# Side-chain swaps in a minibinder against a RelE/ParE family toxin

A loop valine, with a phenylalanine close by on the adjoining strand, marked the binding site on the target, a type II toxin-antitoxin system RelE/ParE family toxin from Asticcacaulis. The binder was a helical miniprotein of 63 residues. Every structure and binding outcome here was predicted from a modeled interface, and none was measured.

Target sequence: MKKLVFSNAALSDMDGIWDYSAETWSSKQADIYVNTLRSACRNLLSRRRIGQSANEIKPGHFRLFVVSHTIFYRFDVENNLIIERILHQSMDVSSRL

Starting binder: MKEKIIGFLENAEDIIELFSPQLKSAEESGEDVEKILEGMLFALEWNKKLGESVLEAYKKENQ

Computed backbone of the complex, before any changes:
Amino acid sequence: MKKLVFSNAALSDMDGIWDYSAETWSSKQADIYVNTLRSACRNLLSRRRIGQSANEIKPGHFRLFVVSHTIFYRFDVENNLIIERILHQSMDVSSRL
Amino acid sequence: MKEKIIGFLENAEDIIELFSPQLKSAEESGEDVEKILEGMLFALEWNKKLGESVLEAYKKENQ
């Protein structure tokens, strides 16, 4: 069975998104937004959503735009979905990926 | 090209799904409408830029 795996960097990215959203809006809204991102990741695993190639940034990688963030991901040799980063649309992707 | 169009559309759908319930209930919940609207507007501006990029890519493919 294919698995959804978050890298350590992606876990840190999600913590930062939660913190920013909680400070800006509320903890309730931060939970809703982070759950939106997690649901998008599950939909990538199930193939209900299909992102775009990000080969020009890093070979073998893909991306999905969700609200104000981009989910960067790849599939490993066992077809597990690896979420590498979840970056704000204003960030310099090439330096962080 | 289909992947880029779908990505643009799904991003727009995600924005509406995230912000619509919050805005529709904001008066009842006492949430800061101005901050919620600002967040939605920033996300919509990004979605517009995604759409412009998709249109530009389509034009290049059809030259």
């Amino acid at each position: 069975m294919k698995k959804l795996v978050f890298s350590n960097a992606a876990l840190s990215d999600m913590d930062g998104i939660w913190d920013y959203s909680a400070e800006t809006w509320s903890s309730k809204q931060a939970d809703i937004y982070v759950n939106t991102l997690r649901s998008a990741c599950r939909n990538l695993l199930s193939r209900r959503r299909i992102g775009q190639s990000a080969n020009e940034i890093k070979p073998g990688h893909f991306r999905l735009f969700v609200v104000s963030h981009t989910i960067f991901y790849r599939f490993d040799v066992e077809n597990n979905l690896i979420i590498e980063r979840i970056l704000h649309q204003s960030m310099d992707v090439s330096s962080r990926l | 090209m289909k992947e880029k169009i779908i990505g643009f559309l799904e991003n727009a759908e995600d924005i509406i799904e995230l912000f619509s319930p919050q805005l529709k209930s904001a008066e009842e919940s006492g949430e800061d409408v101005e901050k919620i609207l600002e967040g939605m507007l920033f996300a919509l501006e990004w979605n517009k830029k995604l759409g412009e990029s998709v249109l530009e890519a389509y034009k290049k493919e059809n030259q």

In the starting model, the binder's first helix paired E10 and D14 with target R49, placed N11, I15 and L18 around target V67, and reached target Q29 through Q22. Its second helix set A43 against target V67, and W46 and L50 against target F65. Each mutant was built from the best design so far, the incumbent, and compared with it. Residues belong to the binder unless marked as the target's.

## 1. N11G/K35T

N11, on helix 1, lay against target F65 and hydrogen-bonded to the backbone of target V67, while K35, on helix 2, grazed target T24 and W25. In terms of predicted binding, N11G/K35T made the binder far inferior to the incumbent. The mutant could not be placed reliably on the target. Glycine cannot supply asparagine's side-chain hydrogen bond and tends to loosen helices, a plausible cause, though the two swaps were not separated.

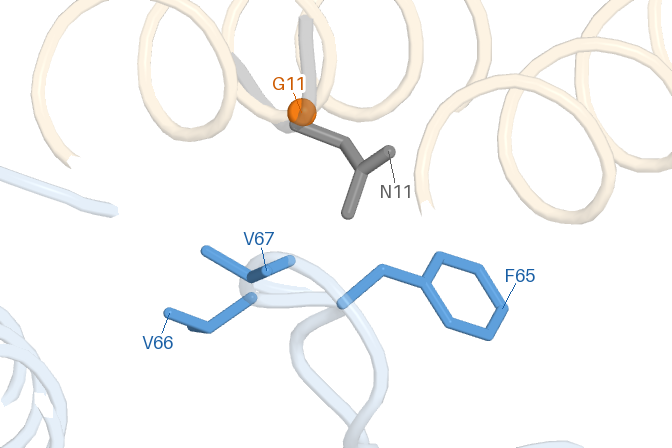
N11G laid onto the earlier design's pose near target F65, V66 and V67, with the old side chain gray, the new residue orange and target residues blue. Dashes in these pictures mark polar contacts in a single prediction; a bond that most other predictions lack is treated as absent in the text.

## 2. I15Y

I15, on helix 1, rested on target V67. The predicted affinity conferred by I15Y trailed the incumbent's by a wide margin. No trustworthy bound structure emerged, leaving no new contacts to inspect. Tyrosine's long ring was probably too much for a space that isoleucine shared with a small aliphatic partner.

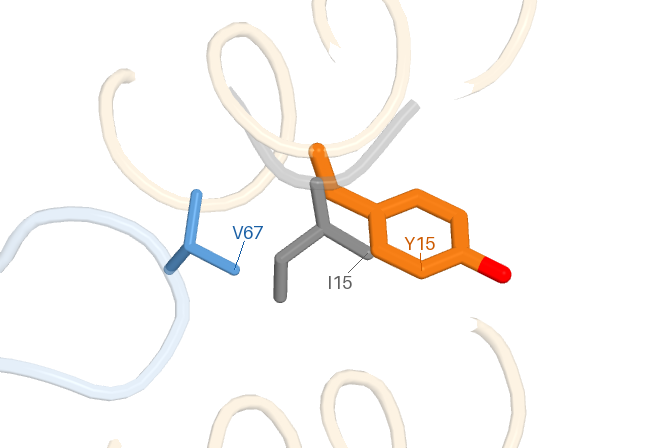
I15Y beside target V67.

## 3. S25N

S25, late in helix 1, had no lasting contact with the target. The S25N mutant was predicted to engage the target about as strongly as the incumbent did, and it was not kept. Asparagine found no consistent partner either, so exchanging one small polar group for another apparently mattered little here.

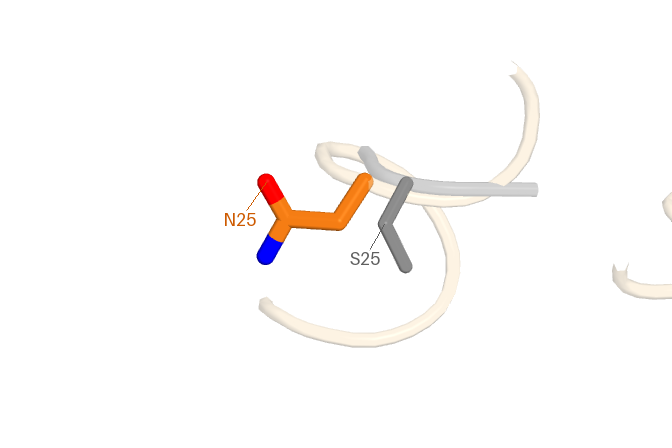
S25N, with no target residue near enough to be drawn.

## 4. Q22R/W46R

Q22, on helix 1, touched and hydrogen-bonded to target Q29, and W46, on helix 2, lay against target F65 and Q89. Introducing Q22R/W46R sharply lowered the binder's predicted affinity. Modeling gave no dependable complex. Losing the broad indole surface, or placing positive charges at two formerly neutral contacts, could have been responsible, and neither swap could be singled out.

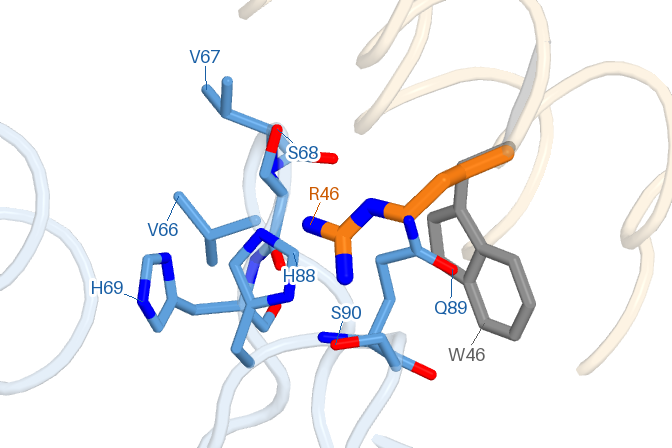
W46R laid onto the earlier design's pose, near target V67, S68, H69, H88 and Q89.

## 5. E10D

E10, on helix 1, ran alongside target R49 and formed a salt bridge with it. Built from the incumbent, the E10D mutant was predicted to be the weaker binder. Aspartate, one methylene shorter, kept the salt bridge but lost the packing. That loss may have outweighed new contacts from E3 to target Q52, F42 to target W25 and W46 to target H88.

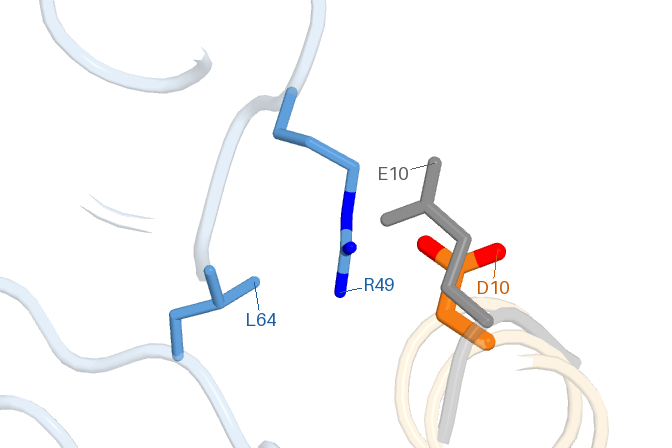
E10D with target R49 and L64.

## 6. K35F

K35, on helix 2, only brushed target T24 and W25. For binding the target, K35F was expected to make the binder inferior to the incumbent. The ring settled against target T24, W25 and Q29, while D14 lost its contact with target V66. The added local packing did not explain the decline, although a bulky group here might have shifted the binder's fit elsewhere.

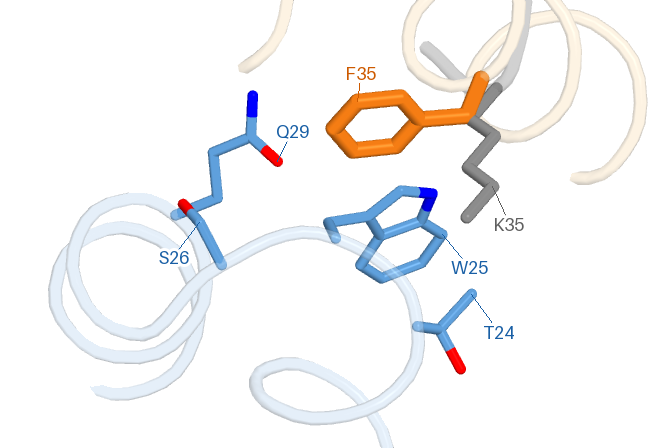
K35F near target T24, W25, S26 and Q29.

## 7. K4E/W46M

K4, early in helix 1, skimmed target Q52, and W46 leaned on target F65 and Q89. The computed affinity conferred by K4E/W46M fell short of the incumbent's. E4 remained marginal, while M46 held target Q89 but no longer reached target F65. N11 also lost its packing with target F65, and D14 with target V66, though F42 picked up target S68. Removal of the aromatic ring seemed the likelier cause, but it was not tested alone.

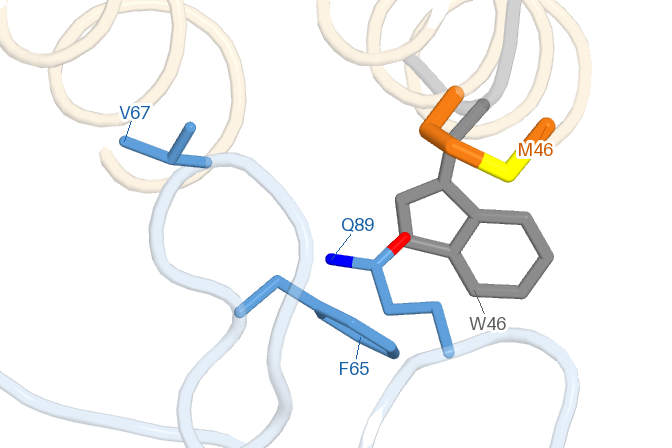
W46M with target F65, V67 and Q89.

## 8. N11R

N11 combined a contact on target F65 with a hydrogen bond to the backbone of target V67. In the model, the N11R mutant engaged the target less strongly than the incumbent did. Arginine preserved both interactions and also reached target Q89, so the contacts did not account for the result. Confining a long, charged side chain may have carried a cost that compact, neutral asparagine avoided.

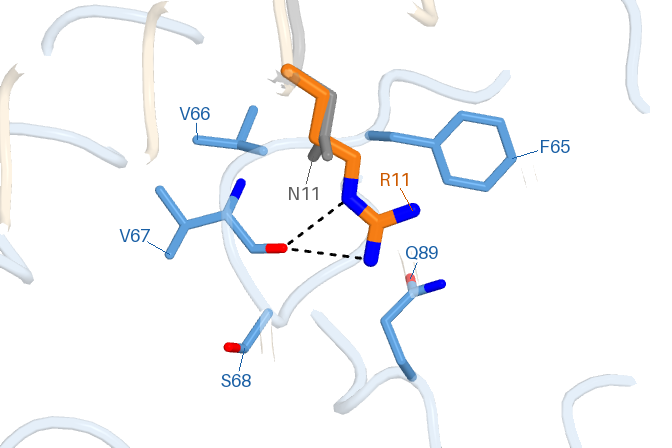
N11R among target F65, V66, V67, S68 and Q89.

## 9. D14L

D14, a helical turn beyond E10, formed a salt bridge with target R49 and touched target V66. Introducing D14L greatly reduced the expected affinity. No convincing binding geometry was found. Leucine cannot pair with arginine's charge, which suggested that the salt bridge was worth more than extra nonpolar surface beside the valine.

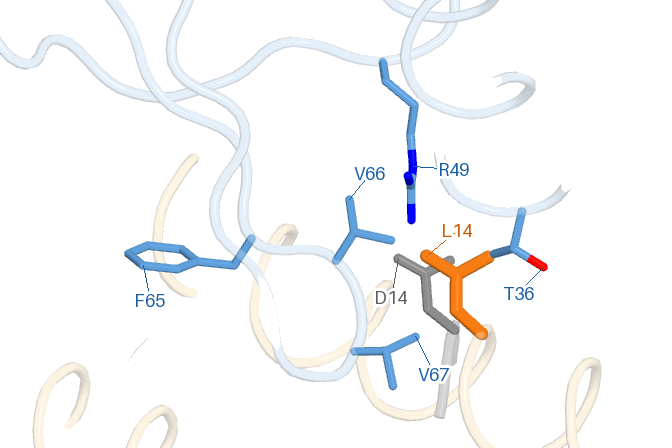
D14L near target T36, R49, F65, V66 and V67.

## 10. L18I

L18, on helix 1, nestled among target I32, Y33 and V67. The L18I mutant, made from the incumbent, was by far the weaker binder in the prediction. Its position on the target was left uncertain. Isoleucine matches leucine in size but branches closer to the backbone, so this hydrophobic patch appeared to select for shape as well as nonpolar character.

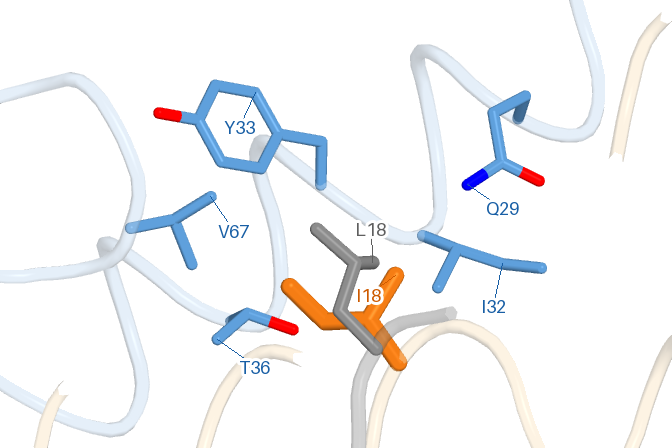
L18I among target Q29, I32, Y33, T36 and V67.

## 11. L50Q

L50, on helix 2, sat against target F65. In terms of modeled binding, L50Q left the binder roughly on par with the incumbent, which stayed in place. Glutamine maintained the contact, while N11 gained target V66 and W46 gained target V67 and S68. The position seemed to tolerate a polar tip, perhaps because glutamine's methylenes could still meet the ring.

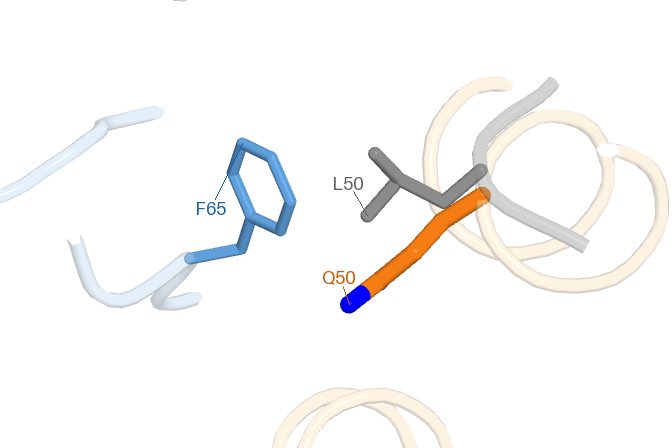
L50Q beside target F65.

## 12. Q22M

Q22 lay against target Q29 and shared a hydrogen bond with it. The predicted affinity conferred by Q22M exceeded that of the incumbent, and this mutant took its place. Methionine gave up the hydrogen bond but stayed on target Q29 and extended to target W25. Elsewhere, W46 gained target V67, S68 and H69. A flexible thioether suits a tryptophan ring, and that contact was probably worth more than a polar bond competing with water.

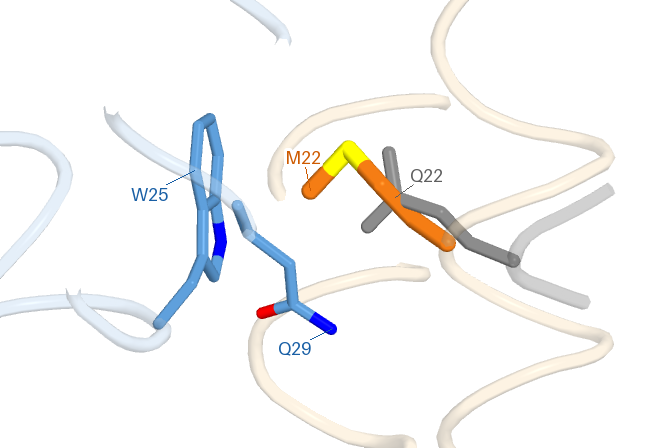
Q22M with target W25 and Q29.

## 13. E3D/K35M/A43K

In the new incumbent, E3 on helix 1 grazed target G51. On helix 2, K35 made a backbone hydrogen bond to target W25, and A43 met target V67. The E3D/K35M/A43K mutant was predicted to engage the target far less strongly than the incumbent did.

D3 stayed peripheral, M35 rested on target W25, and K43 touched target V67 and S68, hydrogen-bonding to the latter. S25 gained a hydrogen bond to target K28, but W46 lost target V67 and F42 lost target H88 and Q89. Lysine in an alanine's space may have pried helix 2 away, though no swap was isolated.

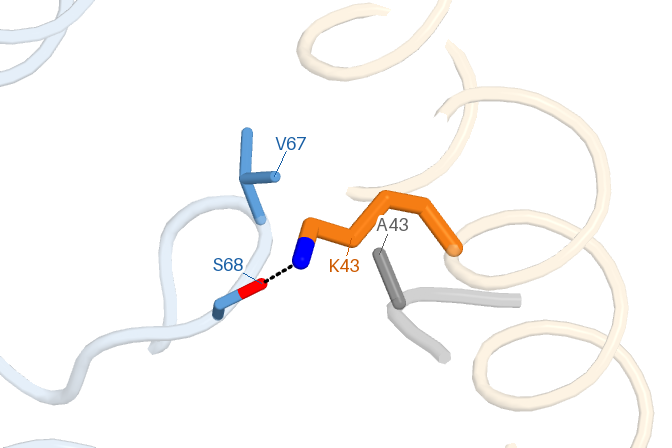
A43K beside target V67 and S68.

## 14. E10D/P21Q

E10 still lay along target R49 in a salt bridge, while P21, further along helix 1, had no regular partner. Introducing E10D/P21Q raised the predicted affinity, and both swaps joined Q22M in the incumbent.

This time D10 kept both the packing and the salt bridge. Q21 and M22 reached target I32, M22 made a backbone hydrogen bond to target Q29, and E31 in the loop hydrogen-bonded to target S26, although F19 lost target W25. Replacing proline may have relaxed the helix while adding a contact. E10D's earlier loss made that reading attractive, but the background had changed and P21Q was never tried alone.

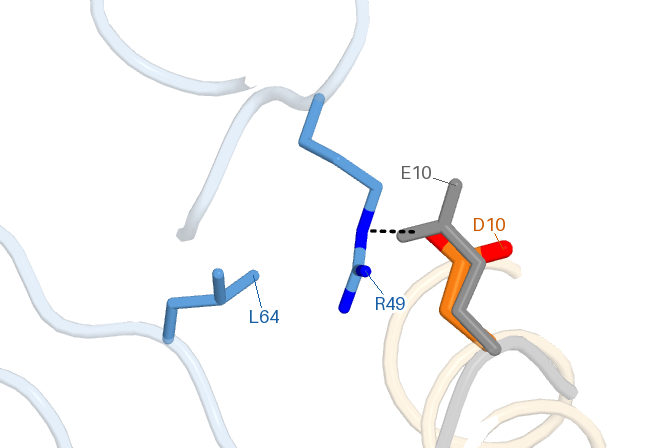
E10D next to target R49 and L64.

## 15. S25N/F42K/L50I

S25 now lightly touched target K28, Q29 and I32. On helix 2, F42 lay against target H88 and Q89, and L50 against target F65. Built from the incumbent, the S25N/F42K/L50I mutant was computed to be the stronger binder, and all three swaps were carried forward.

N25 only brushed target Q29 and I32, K42 had no persistent contact, and I50 stayed on target F65. M22 lost its packing with target I32, as did E31 and I36 with target Q29. These contacts did not explain the gain. Lysine might have suited an exposed position, or isoleucine might have fitted the ring better.

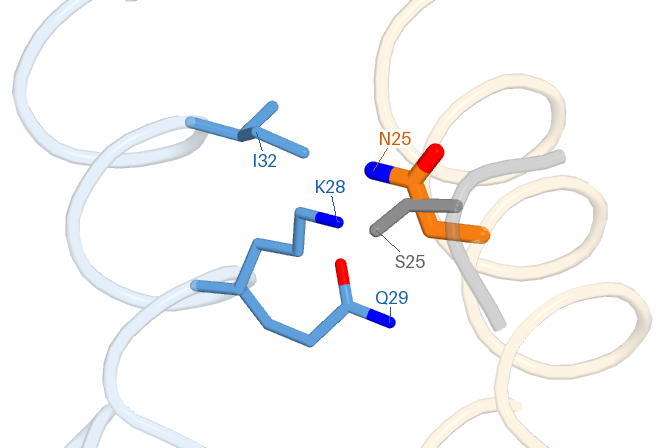
S25N near target K28, Q29 and I32.

## 16. K4V/D14M/A43N

K4 skimmed target Q52, D14 held its salt bridge to target R49, and A43 sat on target V67. In predicted binding, K4V/D14M/A43N made the binder much inferior to the incumbent.

V4 remained marginal, M14 lay on target R49 and V66 without the charge pairing, and N43 touched target V67 and S68, hydrogen-bonding to that serine's backbone and side chain. E13 formed a salt bridge with target R49, E3 met target Q52, and N25 hydrogen-bonded to target K28, evidently without compensating. The result echoed both the removal of the acid in mutant 9 and the enlargement of A43 in mutant 13, and either could have contributed.

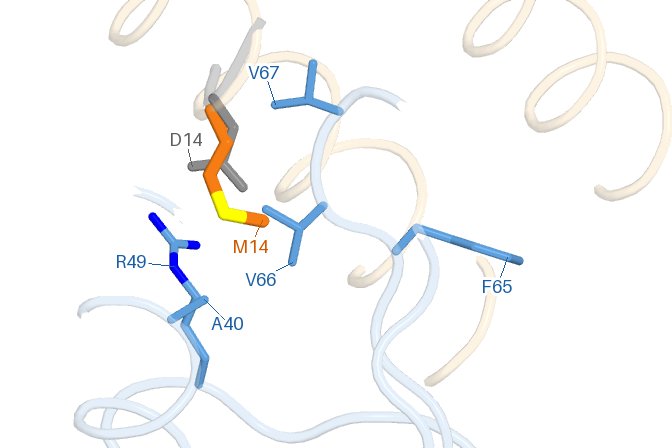
D14M near target A40, R49, F65, V66 and V67.

## 17. K4Q

K4 made only glancing contact with target Q52. The expected affinity conferred by K4Q about equaled that of the incumbent, which was retained. Glutamine touched the same residue just as faintly, suggesting that the charge at this edge of the interface contributed little.

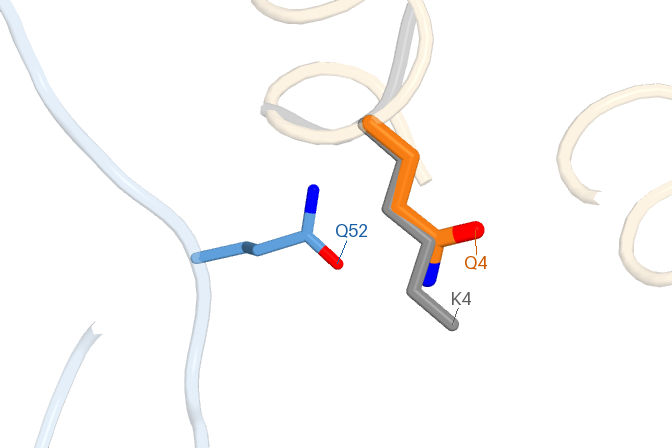
K4Q beside target Q52.

## The resulting design

The best design was mutant 15, which carried E10D/P21Q/Q22M/S25N/F42K/L50I and was predicted to bind far better than the starting binder, with a confidently modeled interface.

Final binder: MKEKIIGFLDNAEDIIELFSQMLKNAEESGEDVEKILEGMLKALEWNKKIGESVLEAYKKENQ

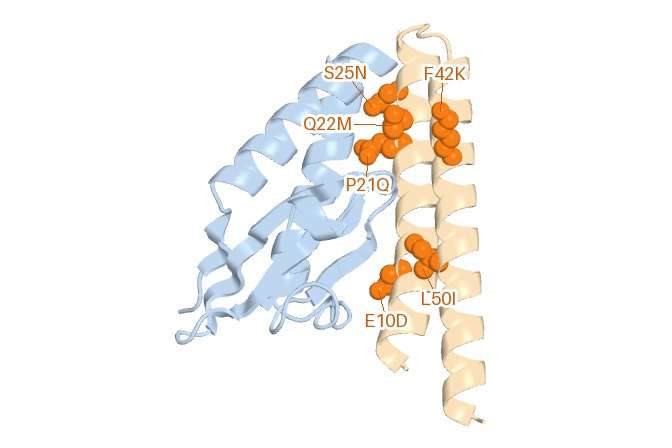
The whole final complex, with the target pale blue, the binder pale orange and the side chains that differ from the start as orange spheres.

## What this target wants from a binder

The predictions favored a closely fitted hydrophobic collar around target V67, formed by I15, L18, F19, A43 and W46. Isoleucine was preferred to tyrosine at 15, and leucine to its own isomer at 18. A small residue at 43 and tryptophan at 46 also appeared best, though that evidence came only from combined swaps. Against target F65, position 50 was more forgiving, accommodating leucine, glutamine or isoleucine.

Among polar contacts, the models favored asparagine at 11 for the backbone of target V67 and aspartate at 14 for target R49. A second acid at 10 shared that arginine, with aspartate faring worse alone but appearing in the best design. Toward target W25, Q29 and I32, the predictions favored methionine at 22 and, less certainly, glutamine in place of proline at 21.

They argued against removing the acid at 14, reshaping or crowding the residues around target V67, and placing arginine at 11 or phenylalanine at 35. Extra contacts alone were a poor guide, since several mutants gained them and were still predicted to bind more weakly.